The target is an SRPBCC family protein from Myxococcia.

Target sequence: MPTVRVEEIVDAPRDALFAVLTDHEGADRFGGVQSCTIIRDGKPERNGLGAVRRVHLGGPAVLDEEIVVFDPPAVYEYRVIRARPLPVKHTLGRVELEALDANRTKVTWVSTFEITVPVVGKRIGNHAAPRFERAFRSTIRTAATLALGAAA

Starting minibinder sequence: NKERRREKIEAIIAQADEILRFFEEMMRAKKERRNRDDDSDDDFFADFFDDDFFIDIMKPLRKFREFLLKKL

Folding the sequences together gives this model.
């Protein structure tokens, strides 16, 4: 089962970076995301625990992701609860932010998934893993840029 | 039993058809962008549907679907 793990150090305050990364309906600002809509509000925070975000990746590709851990500004976890058209088993989705100082944050993003397609599921997963790694790094870097704009 | 086995095979074929249709749509969309000479990088998965994807994933999945059709 592929696990994608990225670590990035970015020049952005942790609180601002977490707010950008968890602004789910603003996720179309990130490469690879066509749109993202909250289809179930979290409680007590709309973007937080229990929220379900519907992510359109392009064409017919859709992921519904539930927020299952929400501890701002340090960590959140999500799970893919529905995926179309590819059947996906997703066992870990975790984004963790460590403040190195007031202006620098270390982000660790981990995702463990299995593409449950007969014959080729493993191959699809192995093909996807390095591409998701690049997507995660790009998202973190874009989020840092946006966080600096907001913090000004 | 025979009917239960047939239903399982038909469900797997239907899943494979949906997945192949998705991949074919994505590959067509990538080809259309190349024909317009539009090299925008807003499609993060643009390099996902490359020649290796066709050889390693699509061709074996098509062959598996054909094999299952013969078993109905």
């Amino acid at each position: 089962m592929p696990t994608v793990r990225v670590e990035e150090i970015v020049d952005a305050p942790r609180d601002a970076l977490f707010a950008v990364l968890t602004d789910h309906e603003g996720a179309d600002r990130f490469g690879g995301v066509q749109s993202c809509t909250i289809i179930r509000d979290g409680k007590p925070e709309r973007n937080g625990l229990g929220a379900v975000r519907r992510v359109h990746l392009g064409g017919p590709a859709v992921l519904d992701e539930e927020i299952v851990v929400f501890d701002p500004p340090a960590v959140y976890e999500y799970r893919v609860i529905r995926a179309r058209p590819l059947p996906v088993k997703h066992t870990l989705g975790r984004v963790e932010l460590e403040a190195l100082d007031a202006n620098r944050t270390k982000v660790t993003w981990v995702s463990t998934f299995e593409i449950t397609v007969p014959v080729v599921g493993k191959r699809i997963g192995n093909h996807a893993a390095p591409r998701f790694e690049r997507a995660f790094r790009s998202t973190i870097r874009t989020a840092a840029t946006l966080a600096l704009g907001a913090a000004a | 039993n025979k009917e239960r086995r047939r239903e399982k095979i038909e469900a797997i074929i239907a899943q494979a058809d949906e997945i192949l249709r998705f991949f074919e749509e994505m590959m067509r969309a990538k080809k259309e962008r190349r024909n317009r000479d539009d090299d925008s990088d807003d499609d993060f998965f643009a390099d996902f549907f490359d020649d290796d994807f066709f050889i390693d994933i699509m061709k074996p999945l098509r062959k598996f679907r054909e094999f299952l059709l013969k078993k109905l």

Nothing here is measured: every structure and every effect on binding is a prediction.

## Design 1: L61I

L61, in the binder's second helix, rests against target V120. The modeled complex suggests that L61I loosens binding versus the starting sequence, which remains the current lead. Isoleucine still reaches V120, but binder D47 and D50 lose their salt bridges to target R131. Branching closer to the backbone may shift how the binder sits.

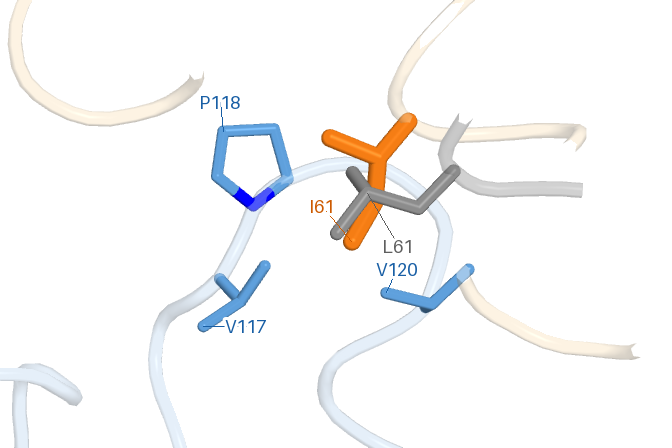
L61I beside target V117, P118 and V120, with the old side chain gray, the new one orange and target residues blue. In every panel, a dashed line is a polar contact in that particular model; the text follows the consensus of the predictions, so the two can differ.

## Design 2: F23L

F23, in the binder's first helix, contacts target L86 and I124. Relative to the current lead, F23L is predicted to disfavor complex formation. Leucine holds neither contact, probably because it lacks the ring's reach.

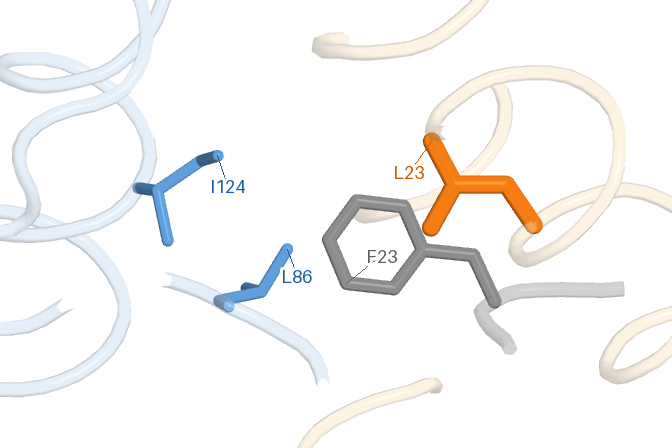
F23L with target L86 and I124.

## Design 3: F23D

Aspartate now replaces the same ring against target L86 and I124. In the model, the F23D variant engages the target less strongly than the current lead does. Both contacts vanish again, and a short, charged side chain is likely a poor partner for these hydrophobic residues.

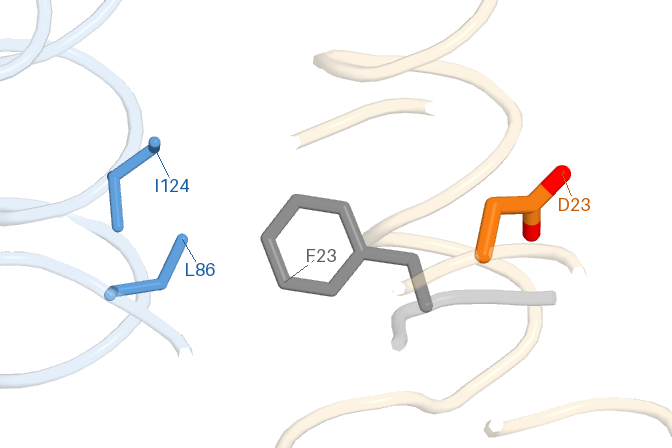
F23D with target L86 and I124.

## Design 4: I19T

Binder I19, in the first helix, lies against target L86 and V117. If I had to sum up the prediction for I19T in a word, it'd be better, and this becomes the current lead. Threonine keeps both contacts, while binder I12, Q15 and F45 gain target P118, P87 and A61, respectively. The smaller side chain may let the helix settle closer.

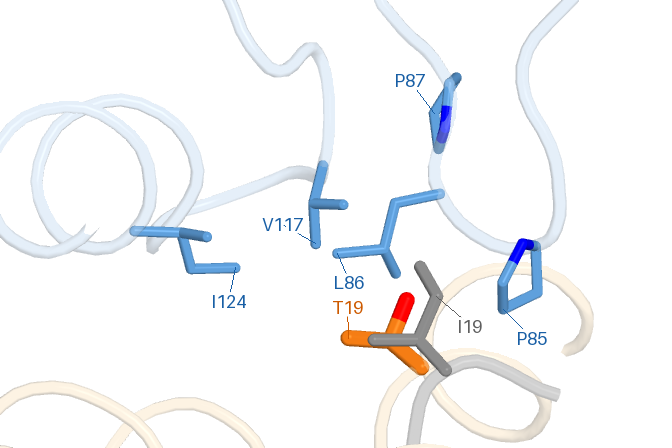
I19T among target P85, L86, P87, V117 and I124.

## Design 5: F44L

F44, in the binder's loop, touches target L57, R131 and F132 and forms a backbone hydrogen bond with L57. The prediction places F44L below the current lead. Leucine meets target G31 and A135 instead and loses the hydrogen bond, suggesting that the ring helps position the loop.

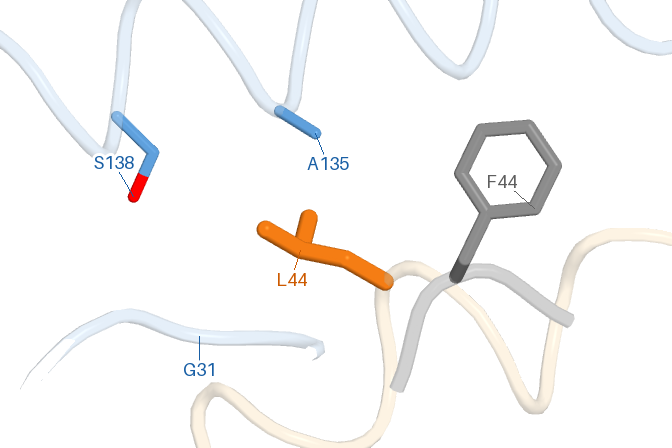
F44L near target G31, A135 and S138, with the old binder laid onto the new pose.

## Design 6: F48W

Binder loop residue F48 sits against target H127, A128 and R131, with a backbone hydrogen bond to H127. Placed in the current lead, F48W seems favorable to predicted binding, so it is carried forward with I19T. Tryptophan preserves those interactions and adds target I124, while binder D42 gains a backbone hydrogen bond to target Q34. The larger ring probably covers more of the target helix.

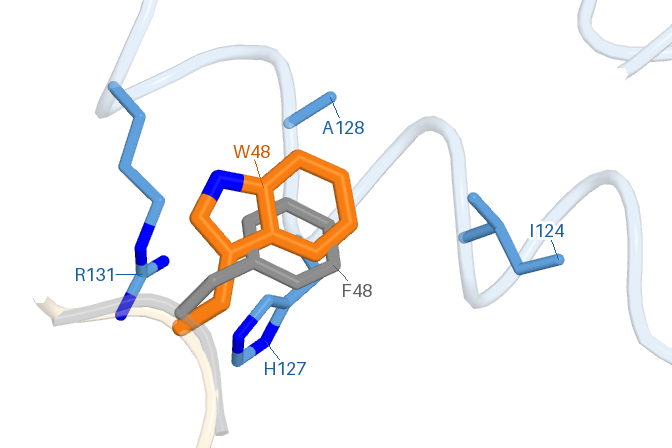
F48W against target I124, H127, A128 and R131.

## Design 7: F45K

Binder F45, also in the loop, contacts target L57 and A61. The modeled complex suggests that F45K greatly loosens binding versus the current lead. Lysine only grazes target L57 and G58, and binder M26 loses target G58 and G59. A flexible, charged chain apparently cannot replace the ring on this nonpolar patch.

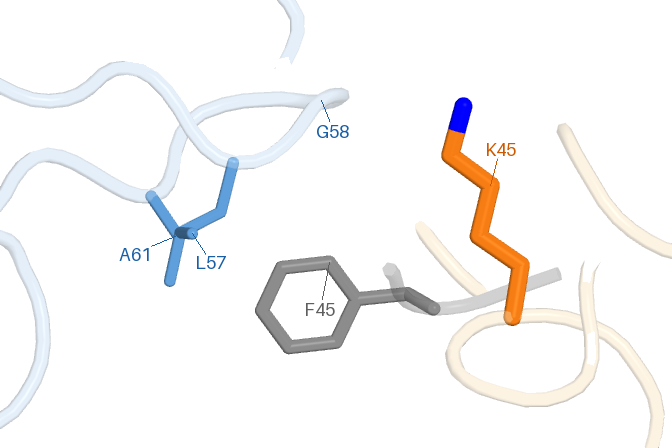
F45K with target L57, G58 and A61.

## Design 8: F64Y

F64, in the binder's second helix, touches target V119. F64Y is predicted to leave complex formation about where the current lead has it, and is not kept. Tyrosine makes the same contact, so its hydroxyl seems to add little.

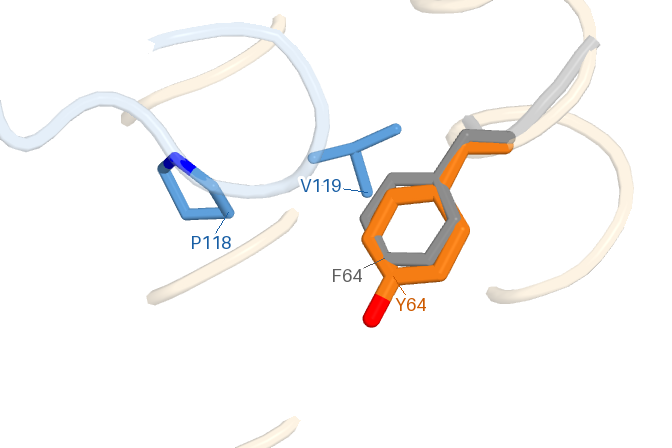
F64Y beside target P118 and V119.

## Design 9: A46V

Binder loop residue A46 has no lasting contact with the target. The modeled A46V variant engages about as strongly as the current lead, so alanine stays. Valine finds no partner either, which likely explains the indifference.

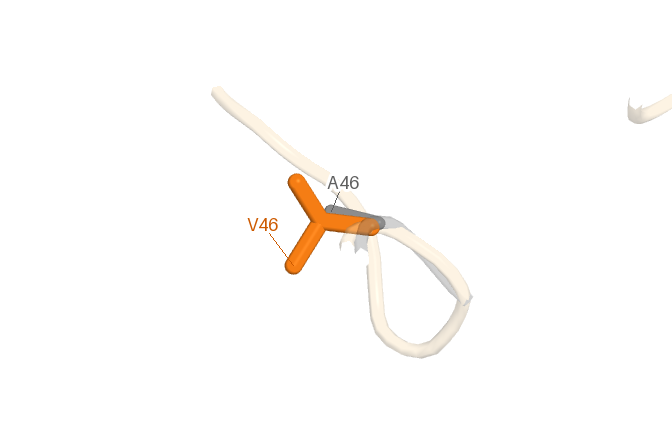
A46V, with no target residue close enough to draw.

## Design 10: D42E

In the binder's loop, D42 makes a backbone hydrogen bond to target Q34. In a word, the prediction for D42E is neutral, and the current lead stands. Glutamate only brushes Q34, suggesting that this hydrogen bond is dispensable.

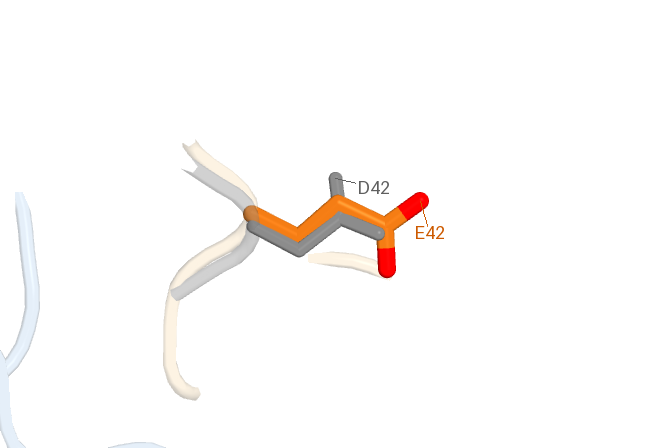
D42E, with no target residue near enough to show.

## Design 11: F44Y

Binder F44 now nestles among target G32, L57, R131 and F132, its backbone still hydrogen bonded to L57. The prediction puts F44Y far below the current lead. Tyrosine merely skims target Q34, L57 and G58, the hydrogen bond disappears, and binder M26 loses target G58 and G59. The site may have no room or polar partner for the hydroxyl.

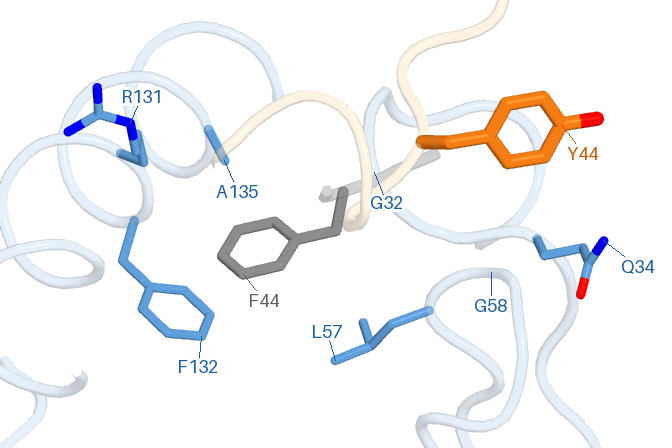
F44Y with target G32, Q34, L57, G58, R131 and F132.

## Design 12: Q15L

Q15, in the binder's first helix, contacts target P87 and P118. In the current lead, Q15L seems inconsequential for predicted binding and is not adopted. Leucine touches both prolines too, so the amide probably contributes little.

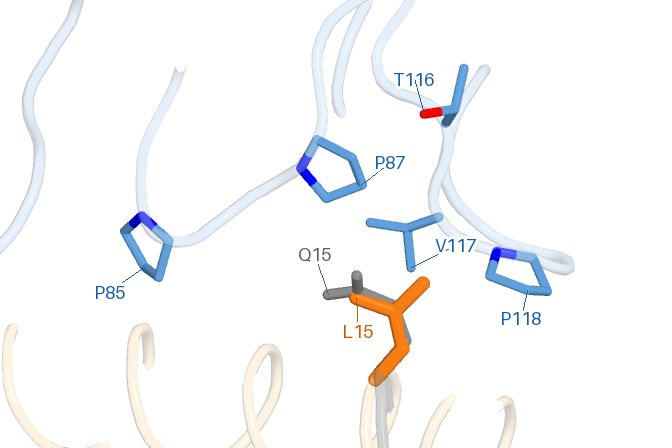
Q15L near target P87 and P118.

## Design 13: E18T

Binder E18, in the same helix, leans on target P85. The modeled complex suggests that E18T leaves binding essentially unchanged, and the current lead keeps glutamate. Threonine hardly reaches P85, implying that this contact is a minor one.

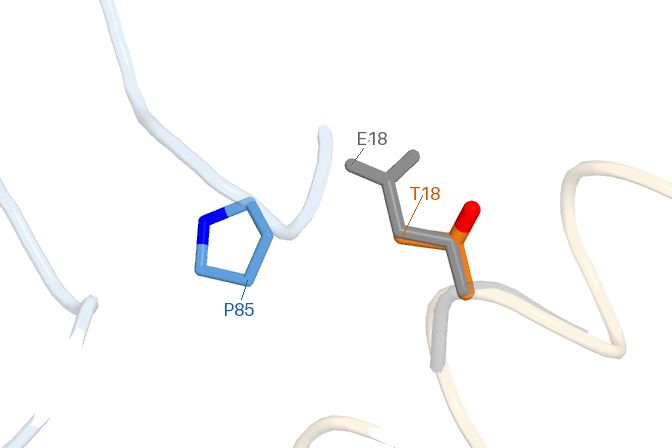
E18T beside target P85.

## Design 14: F44N

Asparagine replaces the binder ring that contacts target G32, L57, R131 and F132. Relative to the current lead, F44N is expected to disfavor complex formation. N44 makes no stable contact, and binder M26 again loses target G58 and G59. Together with leucine and tyrosine, this suggests that the site needs both phenylalanine's shape and its nonpolar character.

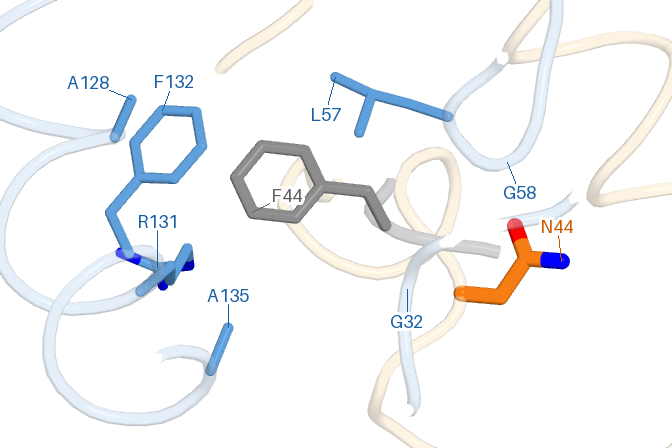
F44N with target G32, L57, R131 and F132.

## Design 15: I57M

I57, in the binder's second helix, lies against target R123, I124 and H127. The I57M variant is predicted to engage less strongly than the current lead. Methionine trades target H127 for V120, and binder F22 and M26 lose contacts around target G58 to A61. The longer chain may disturb the seating of both helices.

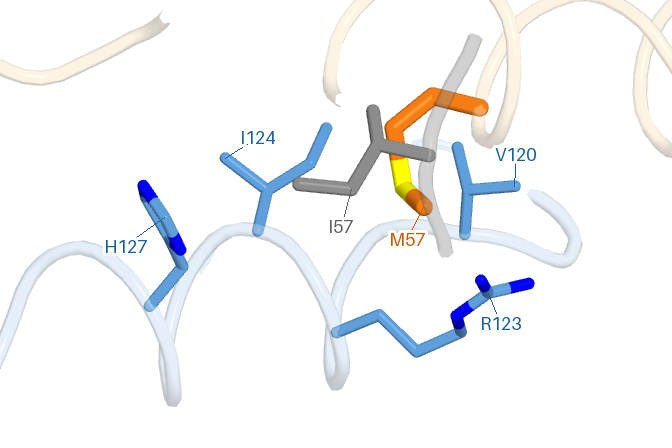
I57M among target V120, R123, I124 and H127.

## Design 16: W48Y

Binder W48 covers target I124, H127, A128 and R131. My summary of the prediction for W48Y against the current lead would be much worse. Tyrosine keeps the other contacts but swaps packing against I124 for a hydrogen bond to its backbone, and binder D50 loses its salt bridge to target R131. The new bond probably cannot make up for tryptophan's broader surface.

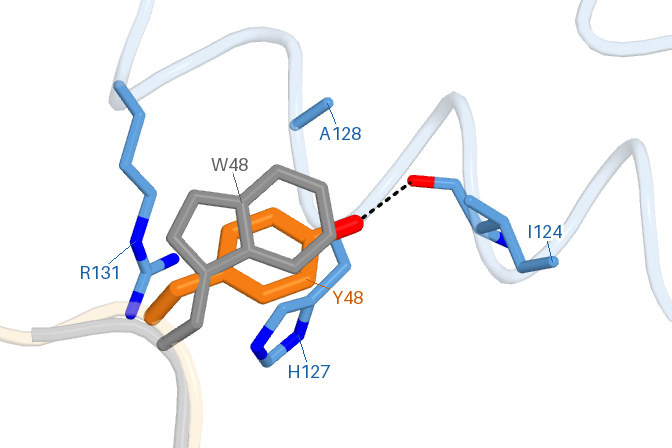
W48Y against target I124, H127, A128 and R131.

## What the predictions favor

The best design carries the substitutions I19T and F48W. It is predicted to bind far better than the start, with a confidently modeled interface.

Final sequence: NKERRREKIEAIIAQADETLRFFEEMMRAKKERRNRDDDSDDDFFADWFDDDFFIDIMKPLRKFREFLLKKL

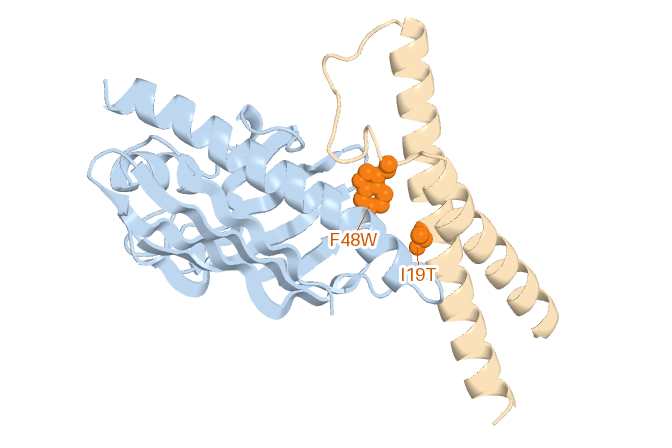
The final complex, with the target pale blue, the binder pale orange and the I19T and F48W side chains as orange spheres.

The predictions favor an aromatic binder loop: phenylalanine at 44 between target L57 and F132, phenylalanine at 45 on target L57 and A61, and tryptophan at 48 along the target helix from I124 to R131. Nearby, binder D47 and D50 form salt bridges with target R131, though neither is tested directly.

In the binder's helices, they favor a small threonine at 19, and phenylalanine at 23 and isoleucine at 57 against target I124. Binder positions 15, 18, 42, 46 and 64 each tolerate the substitution tried, without gain.

For predicted binding, avoid shrinking the binder's rings at 23 and 44, putting charge at 23 or 45, or using tyrosine at 44 or 48. Even conservative hydrophobic swaps at 57 and 61 come at a cost.